How does a small protein take hold of a surface where acidic side chains, hydrophobic patches and the exposed backbone of a strand lie side by side? Polar groups give up water when they are covered, so each needs a suitable partner, and the nonpolar patches need a matching shape. Our target is a NusA N-terminal domain-containing protein from an uncultured Oscillibacter species.

Target sequence: MRGKKQKEPAGMNPAEIFAALELLEKERGIPQTFMMEKIIQAITTAYKRDHEGVENVIVDVDEEHQDLKMFVQKNVVDEEDYVDPPNEMTLEEAKAVSARYEIGDVVNIPVDKMEFGRIAAGNGKQVIIQGLREAERGMVYDEFNSKQHEILTGVVTRVDPR

Starting minibinder, 92 residues: SEEIYRVDKELVGRVNGETIRASLSVILDEDGTVRPIFRIGGRRIIQTMSAKDRPDSINFSIEFEKRDSDGDIRRLLVRYDGATESATLTEL

In silico complex, binder last:
Amino acid sequence: MRGKKQKEPAGMNPAEIFAALELLEKERGIPQTFMMEKIIQAITTAYKRDHEGVENVIVDVDEEHQDLKMFVQKNVVDEEDYVDPPNEMTLEEAKAVSARYEIGDVVNIPVDKMEFGRIAAGNGKQVIIQGLREAERGMVYDEFNSKQHEILTGVVTRVDPR
Amino acid sequence: SEEIYRVDKELVGRVNGETIRASLSVILDEDGTVRPIFRIGGRRIIQTMSAKDRPDSINFSIEFEKRDSDGDIRRLLVRYDGATESATLTEL
């Protein structure tokens, strides 16, 4: 009889993502911060694809506690202006969450942990694989590009933060 | 998609008598996607927003929780105004 009862879920929980990125950094030198941002972009894009109409998604990355939390953002509107349920919440609904909310505020609605895990598993693995390919090309590219950059002065498109 | 616009801000605030430093990057990609990235301590809050026509129409708020040095949960708000390219960090 097995002494273990662990049944792995189909998804990728936050700890698995952090562990994969740590290993990737140790073995291939790919910065964890770079890969995490790529994974988050893929996950949020996939979430929006799976949830028609959702426009704004955030992920809170807690590196210290190795935790990821995903939210859909909803704008607080007056009931007579409530026309976009995926992205809006009535003032009455928002006040039920907290009395501090006013029309024009944004409320974060948590995404279910199981759904996050499924989307992360379906999209995070591909991002990790692509990051590996880019790192391998980047090492070849960095060697090649160094020689070209000495010849070409690179064109910088300025972004003025003012 | 390639980044075509970026604003970087450093924010300083006080929570429970402690000075808190944070940063906000607001990135607009070529396809119009807006990606705010907020960093505070060991946390990053990364957002993907629907496309905007102009940088000065990028407006958003990020509400999040942070545990202070006493272990209490604090609710914080980052607000960005694209017309002025200004941001604030406040405690709720």

Every structure and outcome here is computed, and none has experimental confirmation.

At the start, the binder's fourth strand pairs with the target's edge strand through backbone hydrogen bonds to V57, V59 and V61, beside a target helix carrying E37, I40 and T44. Each variant edits the binder and is compared with the incumbent, the best design so far.

Q: We need a binder at least as good as the starting design. Does G42->S clear that bar?

A: Yes, it is predicted to surpass it by far, and becomes the incumbent. Position 42 lies in the loop leading into the pairing strand. Glycine and serine make the same backbone hydrogen bond with target E63, so the contacts do not explain the gain. Perhaps serine, being less flexible, steadies the loop.

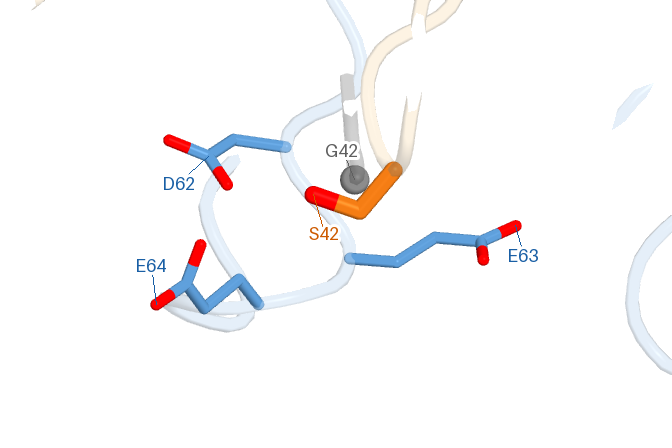
G42->S beside target D62, E63 and E64, with the old side chain gray, the new one orange and target residues blue, as in every close-up. Dashes in these pictures mark polar contacts in a single prediction; a bond that most other predictions lack is treated as absent in the text.

Q: Is binding lower or higher after R43->K + E63->D?

A: Far lower, by prediction. Binder R43 forms a salt bridge with target D60 and rests against D62, while binder E63, on the fifth strand, pairs with target R100. Both edits preserve charge but shorten reach, and the variant finds no reliable placement. We cannot divide the blame from this pair alone.

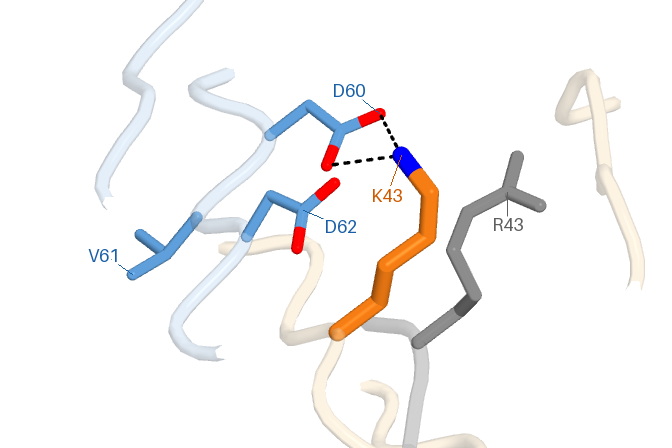
R43->K near target D60, V61 and D62.

Q: Is it true that R44->V + I46->V would leave binding unaffected?

A: Yes, predicted binding is essentially unchanged, and the incumbent stays. Binder R44 reaches target T33 and M36 and forms salt bridges with target E37 and E63; valine keeps only the backbone bond to V61. Binder V46 still touches target I40 but loses E37, and the pose shifts. Those exposed salt bridges may be worth less than they look.

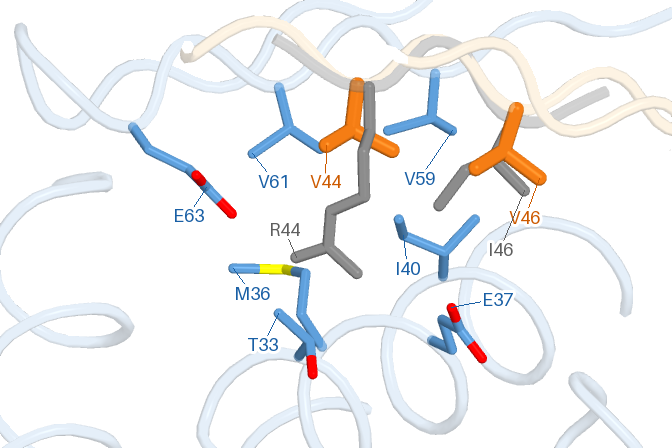
R44->V + I46->V among target T33, M36, E37, I40, V59, V61 and E63.

Q: Any binding benefit from R39->Y?

A: None; it is a predicted liability. On the binder's third strand, R39 forms a salt bridge with target E37, whereas tyrosine finds no lasting partner. A flexible positive side chain probably suits these acidic surroundings better than a neutral ring.

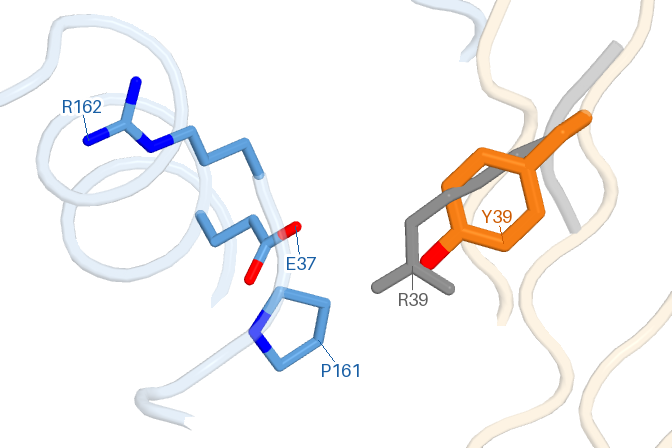
R39->Y with target E37, P161 and R162.

Q: Does S42->R + R44->I at least equal the incumbent?

A: Yes, it matches it in the prediction, without replacing it. Binder R42 keeps the backbone bond to target E63 and touches E64. Binder I44 gives up the arginine's salt bridges and lies against target V61 and E63. The edits could each be neutral, or they could cancel.

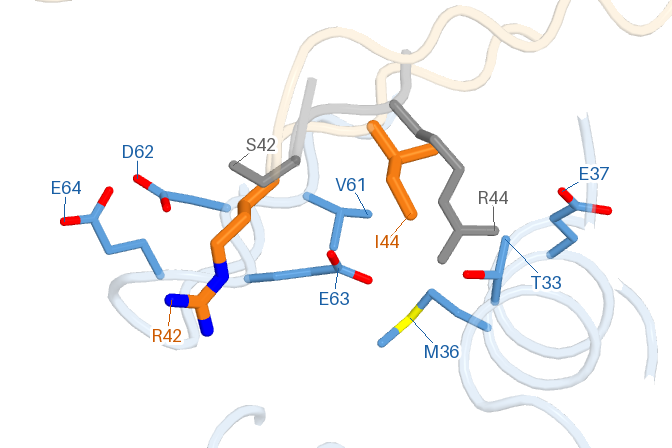
S42->R + R44->I with target T33, M36, E37, V61, D62, E63 and E64.

Q: Does binding fall or rise with R44->L + Q47->F?

A: Neither; it is modelled as about the same, so the incumbent stands. Binder L44 trades salt bridges for nonpolar contact with target V61, and binder R39 picks up target E63. Farther along the strand, F47 keeps the glutamine's contact with target I58 and leans on Q73, to which it cannot hydrogen-bond. New packing may offset the lost polar contacts.

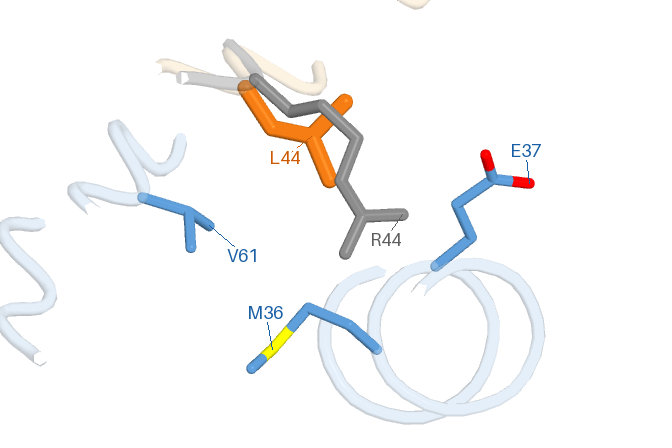
R44->L near target M36, E37 and V61, with the old binder laid onto the new pose.

Q: Would R43->Y leave binding untouched?

A: No, predicted binding drops steeply. Tyrosine cannot replace the salt bridge to target D60, and the binder no longer settles into a dependable pose. The acidic pair D60 and D62 appears to need a positive partner.

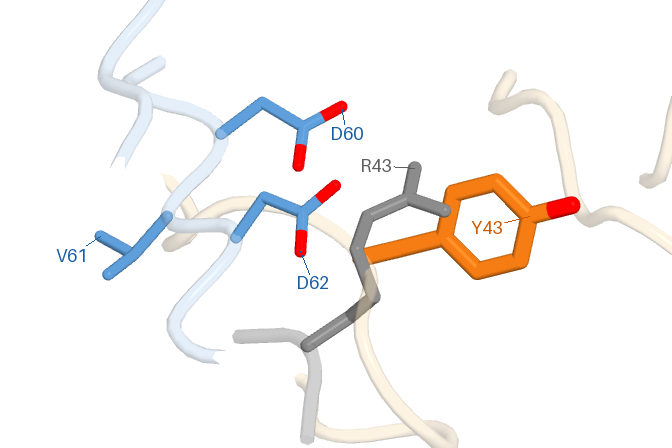
R43->Y beside target D60, V61 and D62, with the variant laid onto the earlier design's pose.

Q: Is anything gained from Q47->L + S61->A?

A: Yes, there is a predicted benefit, and this becomes the incumbent. Binder L47 loses the hydrogen bond to target Q73 but fits against N56 and I58. On the fifth strand, S61 only grazed target Q73 and V106; A61 makes a backbone hydrogen bond to Q73 and contacts V106. A snugger nonpolar fit is plausible, though neither edit can claim the credit alone.

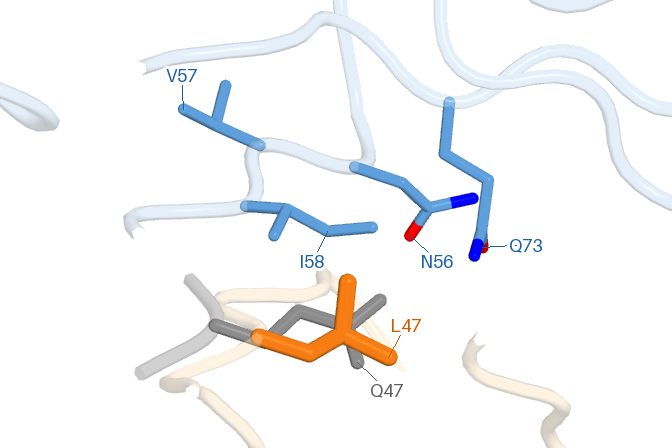
Q47->L with target N56, V57, I58 and Q73.

Q: Does S42->N + I46->T hold the incumbent's level?

A: No, it is predicted to fall far short. In the incumbent, binder S42 touches target E64 and binder I46 covers target I40. The variant has no trustworthy pose. Threonine's hydroxyl may be unwelcome against I40, but asparagine could also upset the loop.

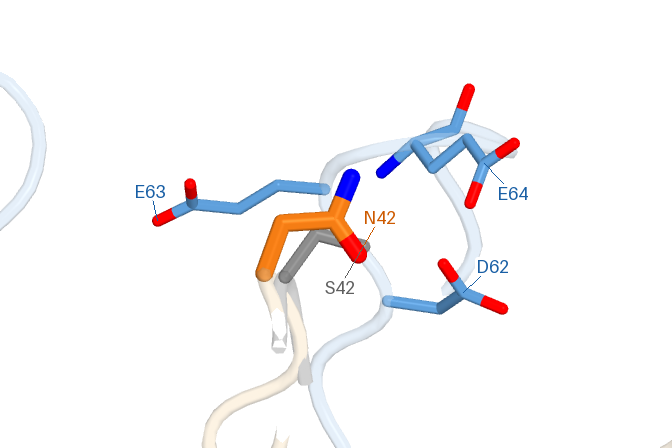
S42->N near target D62, E63 and E64, with the variant laid onto the earlier design's pose.

Q: Is binding weaker or stronger after L47->I?

A: Much weaker, as computed. Leucine lies across target N56 and I58, yet its isomer leaves the binder without a convincing placement. Isoleucine branches nearer the backbone, so shape, more than hydrophobicity, is the likely difficulty.

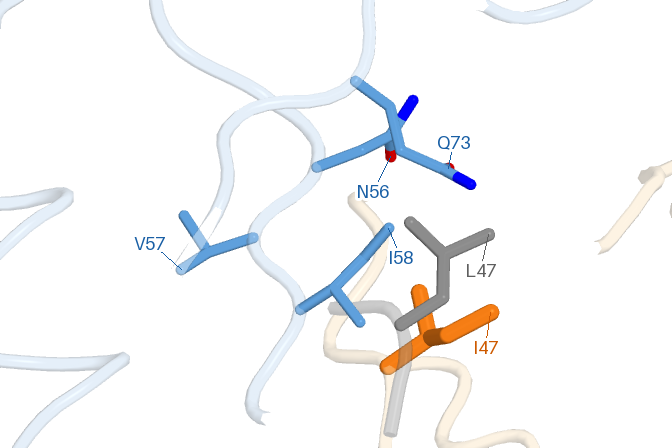
L47->I beside target N56, V57, I58 and Q73.

Q: Is it true that R43->K on its own makes no difference?

A: No, modelled binding drops sharply. Lysine keeps the salt bridge to target D60 but loses D62. The pose shifts, parting binder R44 from target E37 and binder A61 from target V106. Charge alone seems insufficient; arginine's broad guanidinium group may be needed to span the acidic pair.

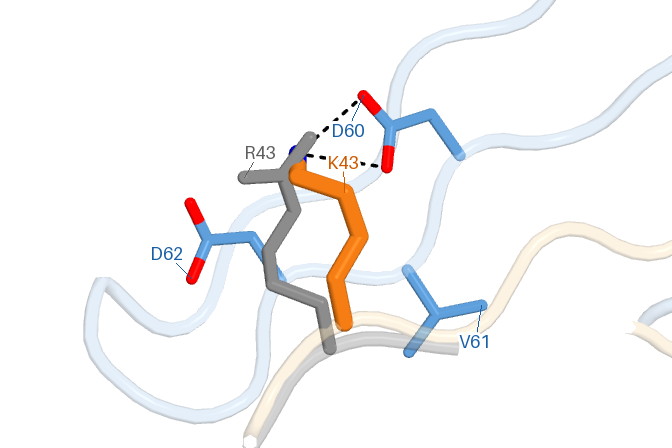
R43->K with target D60, V61 and D62.

Q: Any benefit from S42->G?

A: None; predicted binding is worse. The backbone bond to target E63 survives, but the contact with E64 goes. This reversal agrees with the first variant, and suggests that serine offers a little packing as well as a steadier loop.

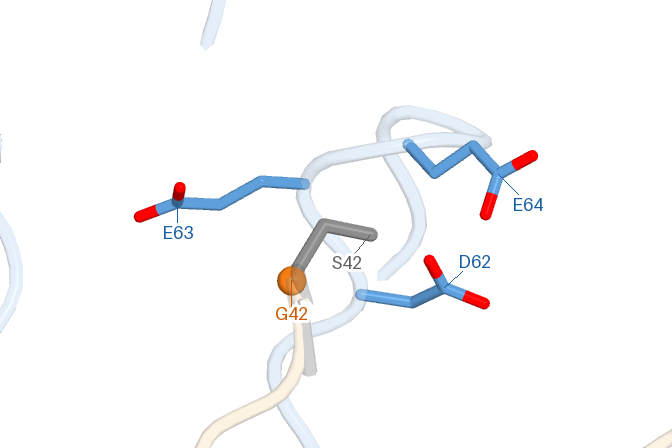
S42->G near target D62, E63 and E64.

Q: We want to match the incumbent or better it. Does S42->D + L47->P manage that?

A: No, it misses by a wide margin in the prediction, and no reliable pose emerges. Aspartate brings negative charge toward target E63 and E64. Proline removes the leucine that covered target N56 and I58, and tends to distort strands. Either could be responsible.

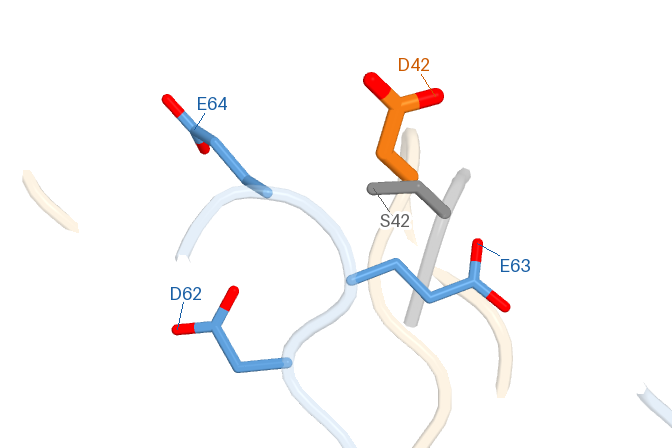
S42->D beside target D62, E63 and E64.

Q: Is binding lower or higher after R44->L alone?

A: Higher, by prediction, and the variant becomes the incumbent. Leucine surrenders contact with target T33 and M36 and the salt bridges to E37 and E63. It keeps the backbone bond to target V61 and nestles against that valine, while binder I46 and T48 gain packing with target E37 and T44. A compact nonpolar side chain may let the strand seat better. The earlier tie that included this edit had different residues at binder positions 47 and 61.

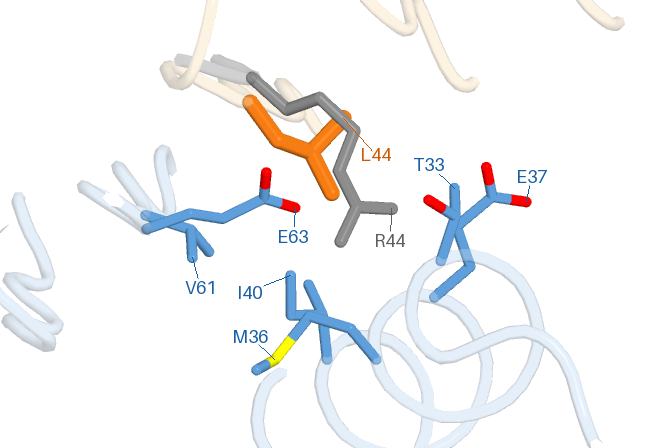
R44->L among target T33, M36, E37, I40, V61 and E63.

Q: Would R35->L + M49->L leave binding as it is?

A: No, a large drop is predicted. On the third strand, binder L35 touches target Q41 just as arginine did. On the fourth, L49 presses against target N56, which methionine merely brushed. The pose shifts and binder L47 loses N56, so the leucines may compete, although the contacts do not single out a cause.

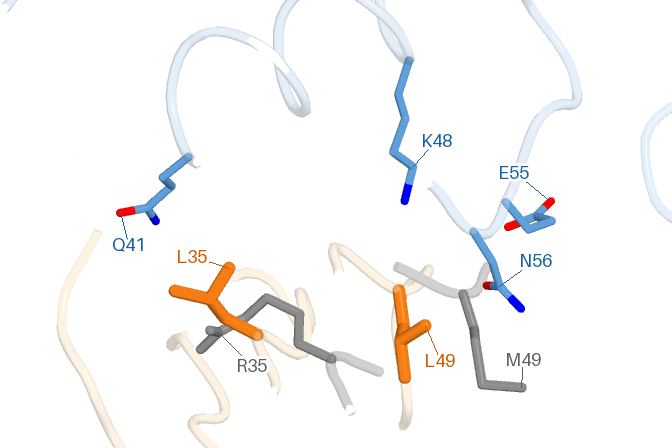
R35->L + M49->L with target Q41, K48, E55 and N56.

Q: Does I46->R bring any benefit?

A: None; it is a severe predicted liability. Arginine still touches target I40, but the contact with E37 and the backbone bond to V59 are gone. The pose shifts, and binder S50 lets go of target E55. A long, charged side chain probably cannot fit here without prying the strands apart.

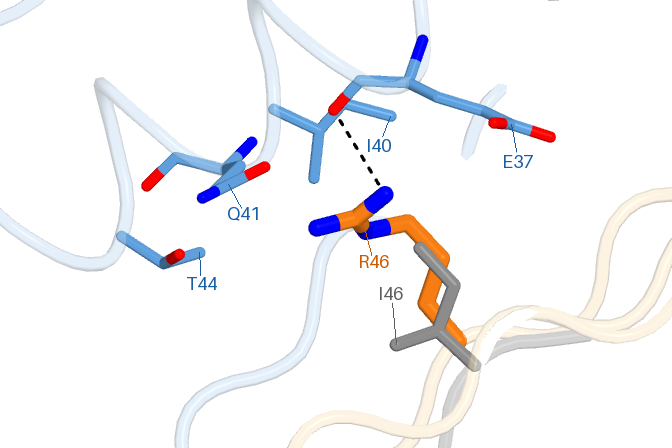
I46->R near target E37, I40, Q41 and T44, with the old binder laid onto the new pose.

Q: Does L47->W clear the bar set by the incumbent?

A: No, predicted binding falls short. Tryptophan keeps target I58 but loses N56. Binder I62 gains contact with target I58 and N108, while binder E63 loses its hydrogen bond to target Y101. The large ring may rearrange its neighbors without improving the fit.

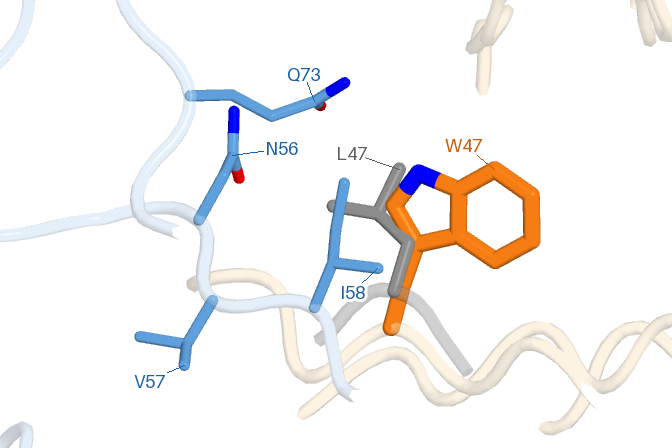
L47->W with target N56, V57, I58 and Q73.

Q: Does binding go down or up with R43->E?

A: Far down, as modelled. The salt bridge gives way to a negative charge close to target D60 and D62. The pose shifts, and binder E63 loses its hydrogen bond to target Y101. Repulsion is the natural inference.

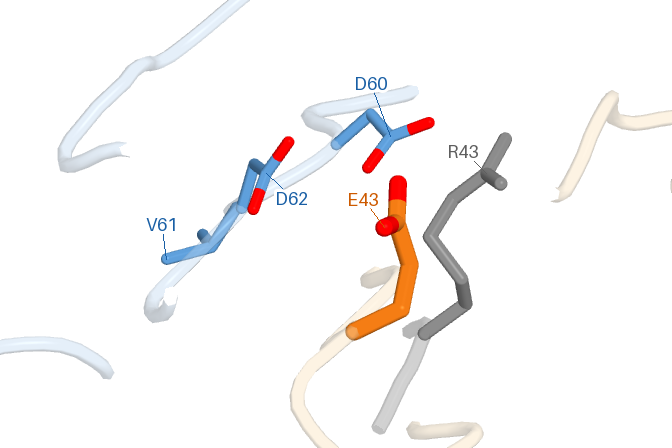
R43->E beside target D60, V61 and D62.

The best design overall carries G42->S + R44->L + Q47->L + S61->A. Its interface is modelled with confidence, and its predicted binding is far better than the starting design's.

Final sequence: SEEIYRVDKELVGRVNGETIRASLSVILDEDGTVRPIFRIGSRLIILTMSAKDRPDSINFAIEFEKRDSDGDIRRLLVRYDGATESATLTEL

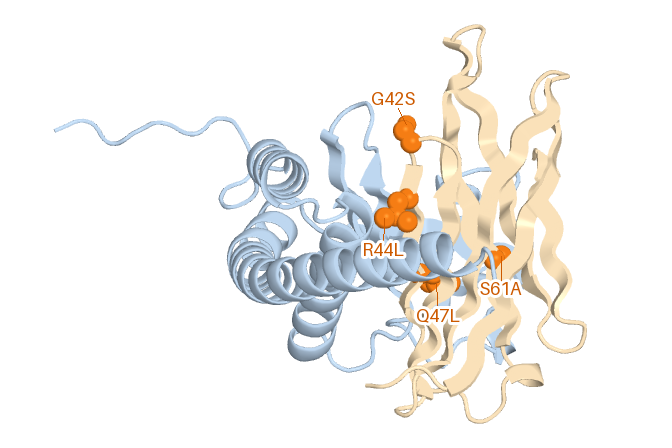
The whole final complex, with the target pale blue, the binder pale orange and the side chains that differ from the start as orange spheres.

So what does this target want? The predictions favor an intact strand pairing, with binder positions 44, 46 and 48 bonded to the backbone of target V61, V59 and V57, flanked by serines at 42 and 50. They favor arginine at binder 43, facing target D60 and D62, and arginine over tyrosine at binder 39. Nonpolar side chains suit the middle of the binder's strand: leucine at 44 against target V61, isoleucine at 46 against target I40, and leucine at 47 across target N56 and I58, supported together with alanine at binder 61. Binder E63 also holds target R100 and Y101, though its role is never tested alone.

On the binder, the predictions argue against glycine at 42, against lysine, tyrosine or glutamate at 43, against arginine at 46, and against isoleucine or tryptophan at 47. Even a swap that preserves charge or hydrophobicity can be costly when it changes the shape.